Q: The target is 4-hydroxy-tetrahydrodipicolinate reductase from a Bacteroidales bacterium: MEIFISGYGKMGRTIEKIVQQRCLPYAGWSEAVCETPADIAAHCVCIDFTTPDAIKANYRFIAENFSAAVIGTTGWGDIADEVKAYFAKCGKTLVYASNFSIGVNMLFAATEYIAKIAAKFGSYKPSIEEIHHIHKLDAPSGTAKSLGAIVDSAMSCQTPIGSQRIGEVCGIHTITWESDCDKIVLSHEAFSREGLASGAIEAALMAQKVKGVFEFKELMFSE

The starting design is a 64-residue minibinder: VNLEDIDDWQYIPRDDFLDLRDRGLFRLGFYRTGKDGKRYHYWLDRNGRYYRRDGDRYFYYDPV

Computed backbone of the complex, before any changes:
């Protein structure tokens, strides 16, 4: 089974580069996935990074013609049940996520695990710091907000989030739990946006080995 | 169009092909193994013309 790329923007080109660098089986790309030859599609897992409108127009074609799909496009939540049901009807695997970064998903899982333990003792105070390049306008970052939501839910608190804008930093997220006696620090640093592309490629490789409709983290953390 | 049935591929200079690629004029690119067992790289441009690479040479075909 080969990788086929739906959507040939910045993310699609990044995925292609990594697939070729890793010498993975690769069948090609399309700006309009419905133009993909059916005999090619039948032997492929489709990695889709397009738009909500493109997903709404094309999800039936993808489910009918491809062996499996990885949808990294966001913003299709209003039709998510219909899309998932259609893949199930066609007997085709679908892996979806709002964030395909393996490192970010590991940070979230580890944060939740530690926060649930810390909640039992009451002696630990959480704090979050995020650092991005000087051109990032939003603060705190979406990843920092998600991280805070995980900690706040597990510890029933309002975790402070600090933001810094420094040089060309791609993104650093740090969660600290501190007591009078010690502290534990988890940190994730993104070196580039290739983490999302790499995670989508890993999801495509997993999709070849499973059957069903999954959120990516379900596959990452299953035995 | 059945690309394997085409026997009248036309030569296109490499620099002309690379110009099309660099200008973003392709909308589809894919690999297919022919009946001869050889793996060919094909493209489709925005005007409906097909392209093929064979070694260091490039070719095109206009569907009827």
């Amino acid at each position: 089974m080969e990788i086929f790329i739906s959507g040939y923007g910045k993310m699609g080109r990044t995925i292609e580069k990594i697939v070729q660098q890793r010498c993975l089986p690769y069948a090609g790309w399309s700006e309009a996935v419905c133009e993909t030859p059916a005999d090619i599609a039948a032997h492929c897992v489709c990695i889709d990074f397009t738009t909500p409108d493109a997903i709404k127009a094309n999800y039936r074609f993808i489910a009918e013609n491809f062996s499996a799909a990885v949808i990294g496009t966001t913003g299709w939540g209003d039709i998510a049940d219909e899309v998932k049901a259609y893949f199930a009807k066609c007997g085709k695997t679908l892996v979806y996520a709002s964030n395909f970064s393996i490192g970010v998903n590991m940070l979230f899982a580890a944060t939740e695990y530690i926060a649930k333990i810390a909640a039992k003792f009451g002696s630990y105070k959480p704090s979050i710091e995020e650092i991005h390049h000087i051109h990032k306008l939003d603060a705190p970052s979406g990843t920092a907000k998600s991280l805070g939501a995980i900690v706040d839910s597990a510890m029933s608190c309002q975790t402070p989030i600090g933001s810094q804008r420094i040089g060309e930093v791609c993104g650093i997220h740090t969660i600290t739990w501190e007591s009078d006696c010690d502290k534990i620090v988890l940190s994730h640093e993104a070196f580039s946006r290739e983490g999302l592309a790499s995670g989508a490629i890993e999801a495509a490789l997993m999709a070849q080995k499973v059957k069903g409709v999954f959120e990516f983290k379900e596959l990452m953390f299953s035995e | 169009v059945n690309l394997e049935d085409i026997d009248d591929w036309q030569y296109i200079p490499r620099d002309d092909f690379l110009d099309l690629r660099d200008r973003g004029l392709f909308r589809l690119g894919f690999y297919r193994t022919g009946k001869d067992g050889k793996r060919y790289h094909y493209w489709l441009d925005r005007n409906g013309r097909y392209y093929r690479r064979d070694g260091d040479r490039y070719f095109y075909y206009d569907p009827v």

Where do they meet?

A: The binder's first strand pairs with the target backbone at target Ala27, Trp29 and Glu31. Binder arginines reach the surrounding target acids Glu2, Glu31, Glu35 and Asp39. All structures and outcomes here are computed, not measured.

Q: The first candidate is L28V+R39Y. What happens?

A: Binder Leu28, in the first strand, rests against target Ser30. Arg39, in the second, pairs with target Glu2 and hydrogen-bonds to the backbone of target Tyr26. The result is a large predicted loss, with no reliable placement of the binder. Removing the charge may contribute, but neither substitution is isolated.

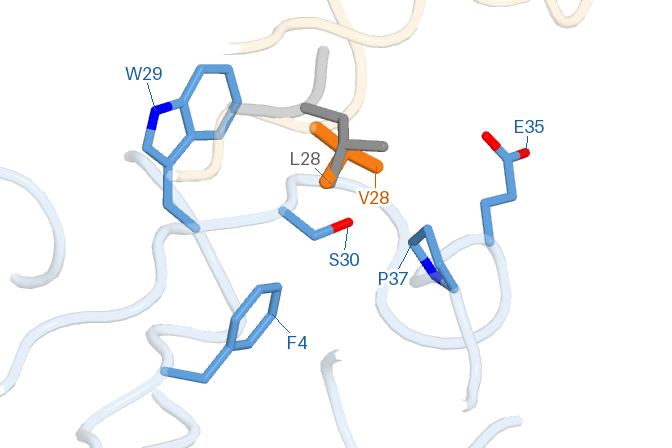
L28V near target Ser30 and Glu35, with the old side chain gray, the new one orange and target residues blue. The close-ups each come from a single predicted structure, whose polar contacts are dashed; the text goes by what most predictions agree on, which may be fewer bonds.

Q: And Y31L+R46N?

A: The binder's first-strand Tyr31 lies against target Tyr26 and Ala27, and its loop residue Arg46 forms a salt bridge with target Glu31. This ranks far lower. Leu31 keeps the tyrosine's contacts while Asn46 makes no lasting ones, suggesting the bridge matters.

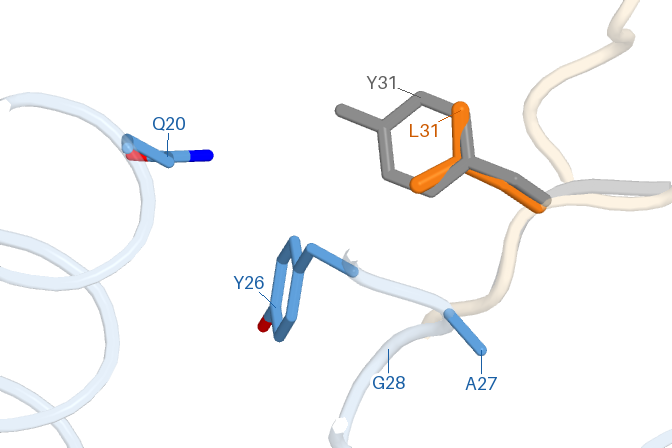
Y31L beside target Tyr26 and Ala27.

Q: What about G29N+R46Q?

A: Binder Gly29, mid-strand, shares a backbone hydrogen bond with target Trp29; Arg46 pairs with target Glu31. The modelled interface deteriorates sharply, leaving the binder's position uncertain. Asparagine may crowd the paired strands, and glutamine lacks the charge.

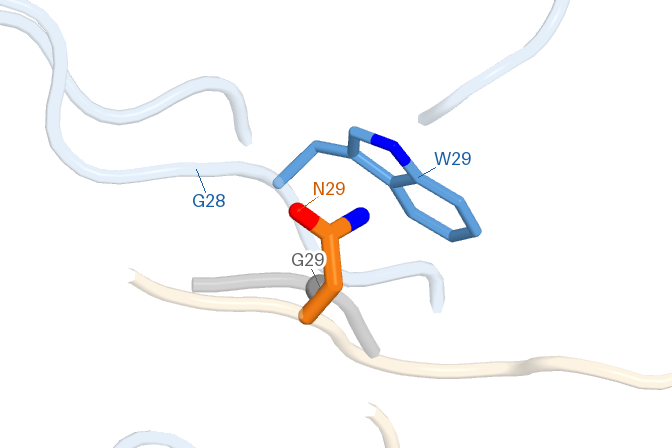
G29N beside target Gly28 and Trp29.

Q: How does R27V+L28K fare?

A: Binder Arg27 bonds to the backbone of target Glu31 and forms a salt bridge with target Glu35; Leu28 meets target Ser30. The predicted loss is large, and no dependable complex emerges. Lysine next door apparently cannot stand in for the arginine.

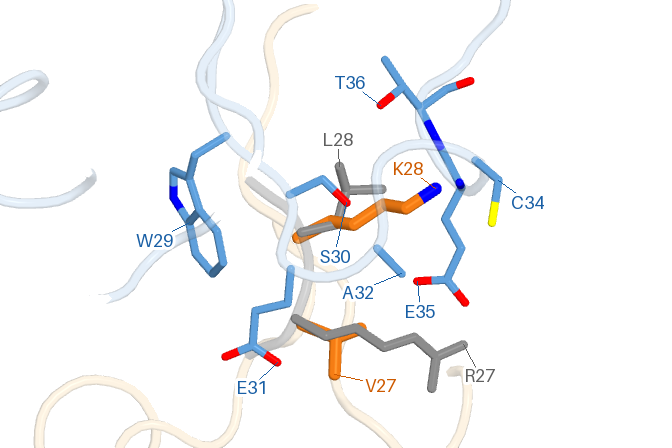
R27V+L28K overlaid on the incumbent's pose, near target Ser30, Glu31 and Glu35.

Q: And F26Y+L28K?

A: The binder's loop residue Phe26 leans on target Trp29, and Leu28 on target Ser30. This is predicted to impair binding severely, with no convincing arrangement. Both substitutions add polarity where greasy packing may be preferred.

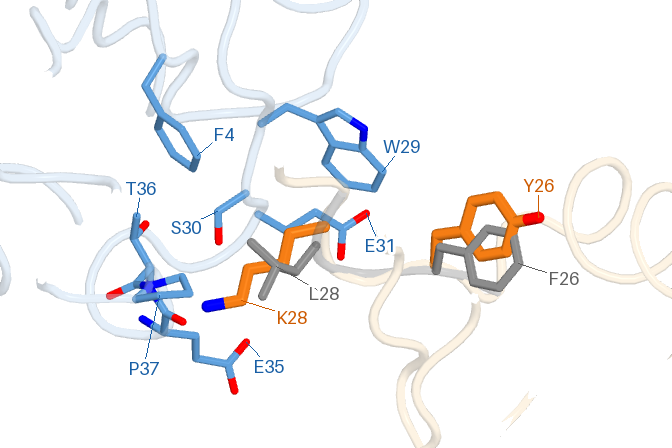
F26Y+L28K overlaid on the incumbent's pose, near target Trp29 and Ser30.

Q: What does F26Y+Y31H do?

A: It alters the binder rings touching target Trp29 and Tyr26, respectively. The candidate ranks far lower and cannot be placed reliably. Histidine, smaller and more polar, may pack less well, though F26Y could share the blame.

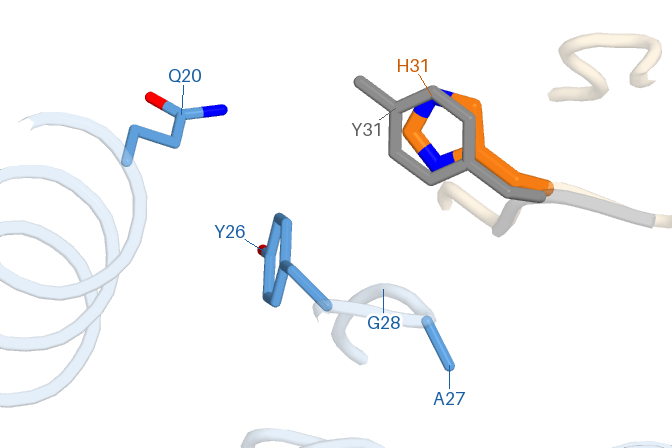
Y31H beside target Tyr26 and Ala27.

Q: What about F26V+F30E?

A: Binder Phe26 touches target Trp29, and first-strand Phe30 covers target Pro37. A large predicted loss follows, without a trustworthy pose. Aromatic surface disappears, and target Glu35 and Asp39 might repel the glutamate.

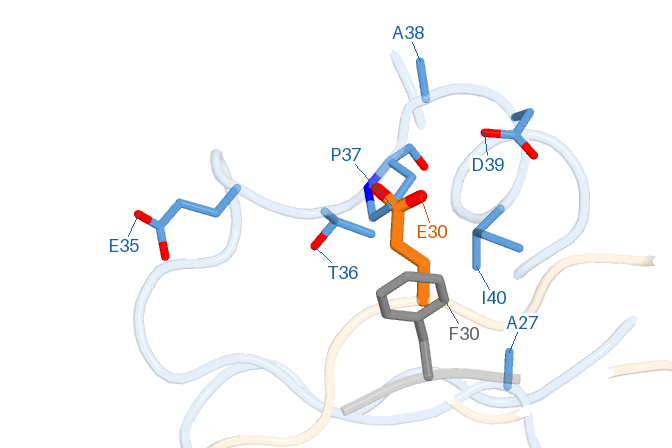
F30E overlaid on the incumbent's pose, near target Glu35, Pro37 and Asp39.

Q: And R27M+L28I?

A: Binder Arg27 pairs with target Glu35, and Leu28 touches target Ser30. This ranks lower. Met27 keeps the backbone bond and contacts target Ala32 and Glu35, while Ile28 touches target Ser30 and Glu35. The added packing seemingly cannot offset losing the salt bridge and binder Tyr31's packing against target Ala27.

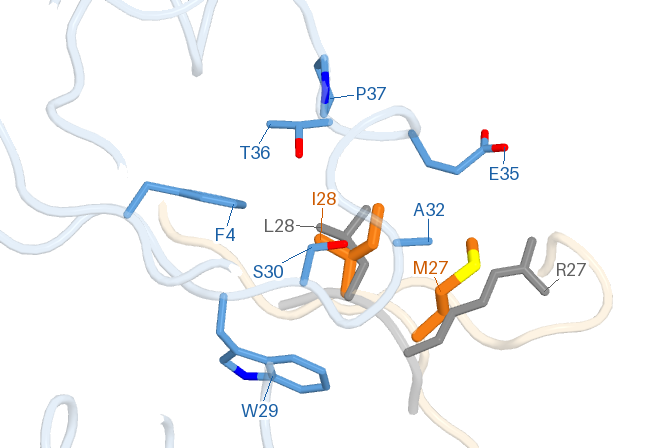
R27M+L28I near target Ser30, Ala32 and Glu35.

Q: What happens with L28P+G29M?

A: Binder Leu28 and Gly29 lie along target Ser30 and Trp29. The modelled interface deteriorates badly, with no clear docking. Proline probably distorts the strand, and methionine may be too bulky.

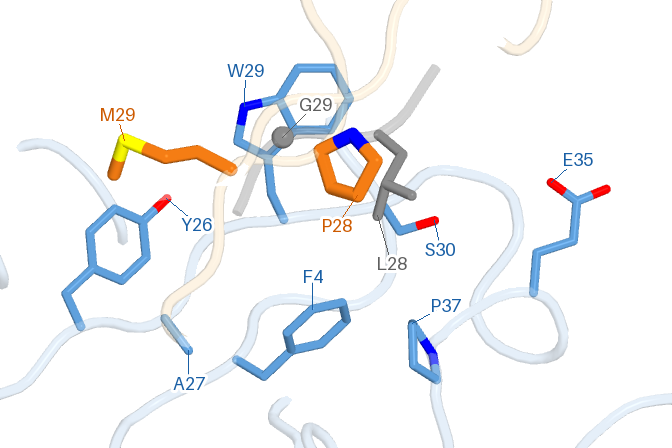
L28P+G29M near target Trp29 and Ser30.

Q: And with F26Y+R46Y?

A: Binder Phe26 contacts target Trp29, and Arg46 pairs with target Glu31. The predicted loss is large. Tyr26 retains the packing, but Tyr46 only grazes target Glu31, making the missing salt bridge the likelier cause.

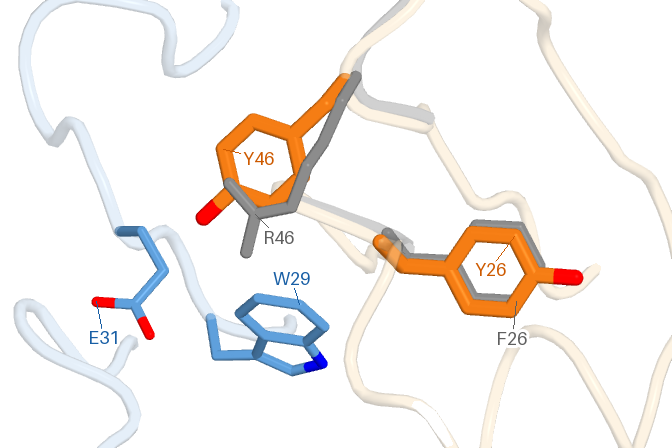
F26Y+R46Y beside target Trp29 and Glu31.

Q: How about L28E+Y31R?

A: Binder Leu28 meets target Ser30; Tyr31 meets target Tyr26 and Ala27. This ranks far lower, and its placement is unresolved. Charged groups may suit these packing sites poorly.

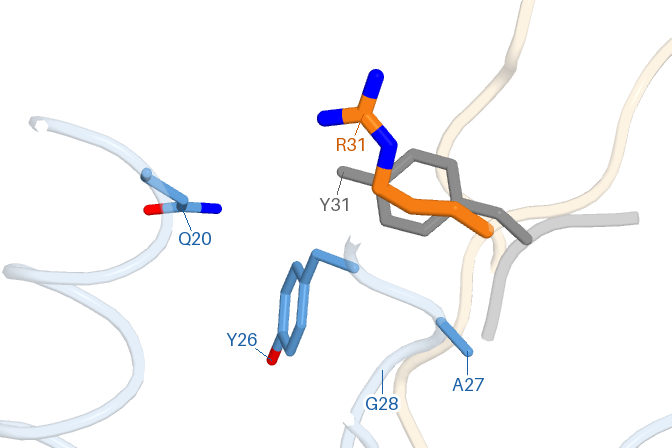
Y31R beside target Tyr26 and Ala27.

Q: And F30Q+Y31R?

A: These neighboring binder rings cover target Pro37 and Tyr26. Replacing them is predicted to impair binding greatly. No credible complex forms, plausibly because flexible polar chains cannot reproduce broad aromatic contact.

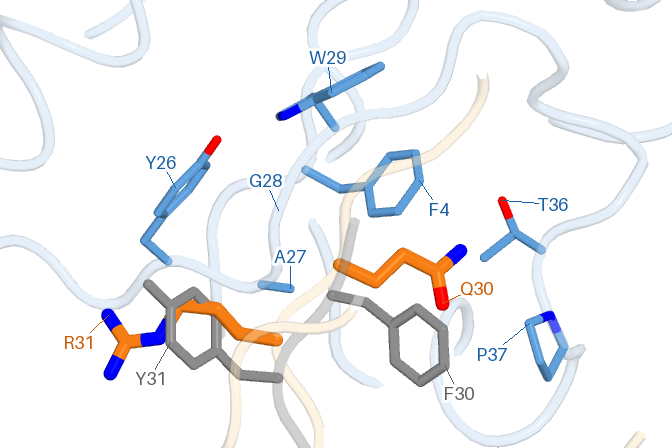
F30Q+Y31R near target Tyr26, Ala27 and Pro37.

Q: What does D15A+G29S do?

A: Binder Asp15, in the first helix, has no persistent target contact; Gly29 has its backbone bond to target Trp29. This is a predicted gain and becomes the incumbent. Ser29 keeps the bond and now also packs against target Trp29, while binder Arg27 adds packing against target Glu31. A small side chain seems to fill spare room, though Ala15, still out of contact, could help indirectly.

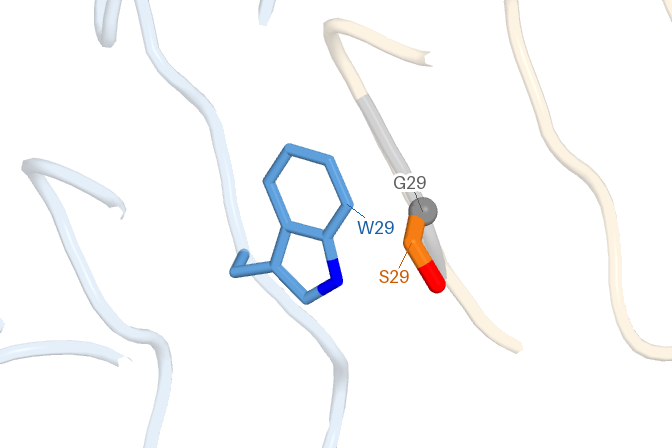
G29S beside target Trp29.

Q: With both carried forward, what about Y31H+L44E?

A: Binder Tyr31 contacts target Tyr26 and Ala27, and second-strand Leu44 just brushes target Glu35. The candidate ranks far lower, with no settled pose. Poorer ring packing and repulsion between acids are both plausible.

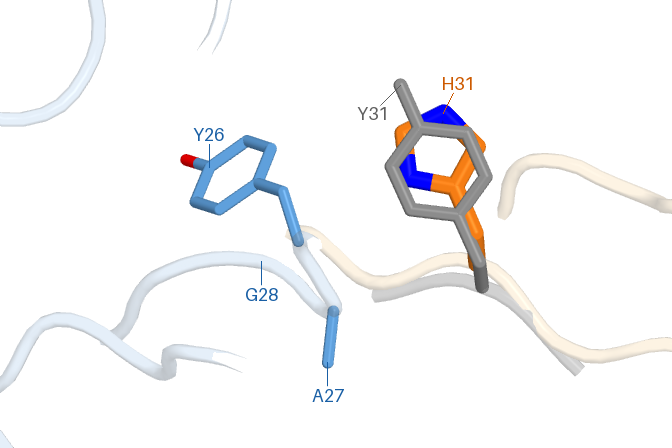
Y31H near target Tyr26, Ala27 and Gly28.

Q: And R39F+L44A?

A: Binder Arg39 engages target Glu2 and Tyr26, while Leu44 skims target Glu35. The modelled interface deteriorates sharply. Neither replacement holds a contact, and the arginine's lost salt bridge and hydrogen bond probably cost more.

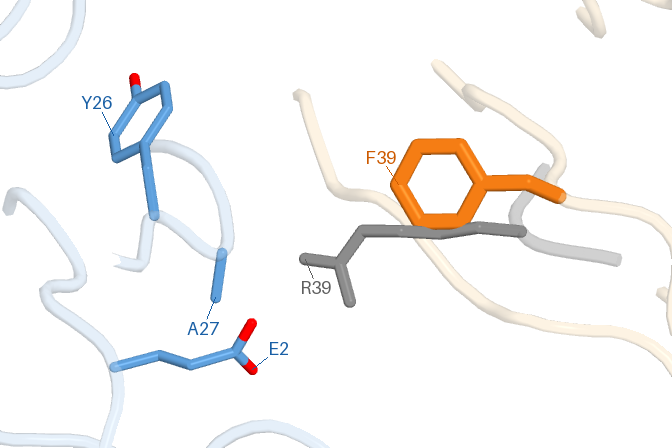
R39F near target Glu2 and Tyr26.

Q: How does R27H+Y31F fare?

A: Binder Arg27 engages target Glu31 and Glu35; Tyr31 meets target Tyr26 and Ala27. It is a predicted loss. Phe31 preserves those contacts. His27 keeps the backbone pairing and hydrogen-bonds with target Ser30 and Glu35, but this may not make up for the salt bridge.

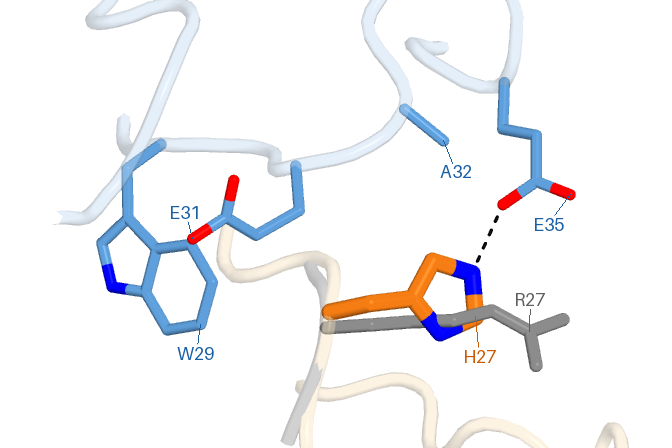
R27H near target Glu31 and Glu35.

Q: What about S29N+R39M?

A: Binder Ser29 sits against target Trp29, and Arg39 pairs with target Glu2. This ranks far lower, without a reliable pose. Asparagine may again be too large, and methionine offers length without charge.

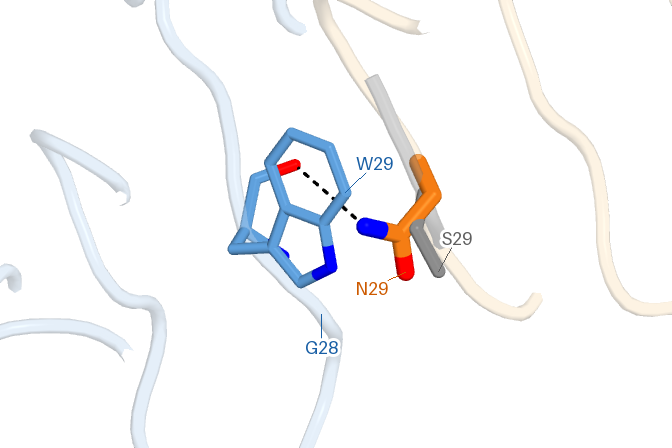
S29N beside target Gly28 and Trp29.

Q: And R14L+L25A?

A: Neither binder Arg14, in the first helix, nor Leu25, in a loop, touches the target consistently. The pair is predicted to improve binding and becomes the incumbent. Leu14 and Ala25 also lack steady contacts, so the interface does not explain the gain.

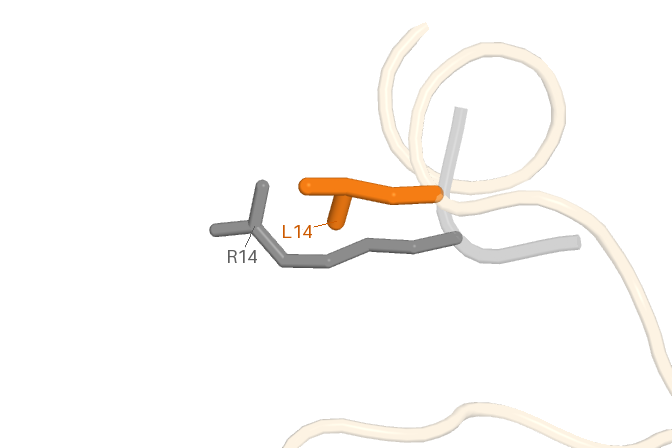
R14L, with no target residue close enough to draw.

Q: Which design ranks highest overall?

A: The one carrying R14L+D15A+L25A+G29S, whose interface is confidently predicted: VNLEDIDDWQYIPLADFLDLRDRGAFRLSFYRTGKDGKRYHYWLDRNGRYYRRDGDRYFYYDPV

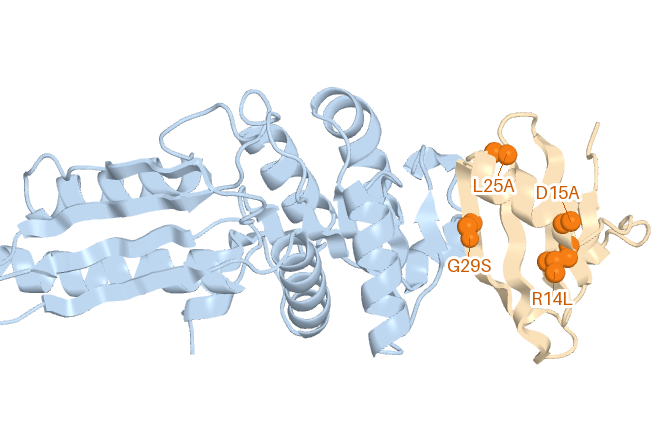
The final complex, target pale blue and binder pale orange, with side chains that differ from the start as orange spheres.

Q: What does this target want from a binder?

A: The predictions favor a strand paired to the target through binder positions 27, 29 and 31, with a small residue at 29, serine in the best design. Around it they favor Phe26 against target Trp29, Leu28 against target Ser30, Phe30 over target Pro37 and Tyr31 against target Tyr26. Binder arginines at 27, 39 and 46 match target Glu35, Glu2 and Glu31. Binder Arg32 pairs with target Asp39, though no candidate varies it.

They disfavor neutralizing the tested arginines, putting charges at binder positions 28, 30 or 31, proline in the strand, and bulk at 29. Because every candidate changes two residues, each single-position preference remains an inference.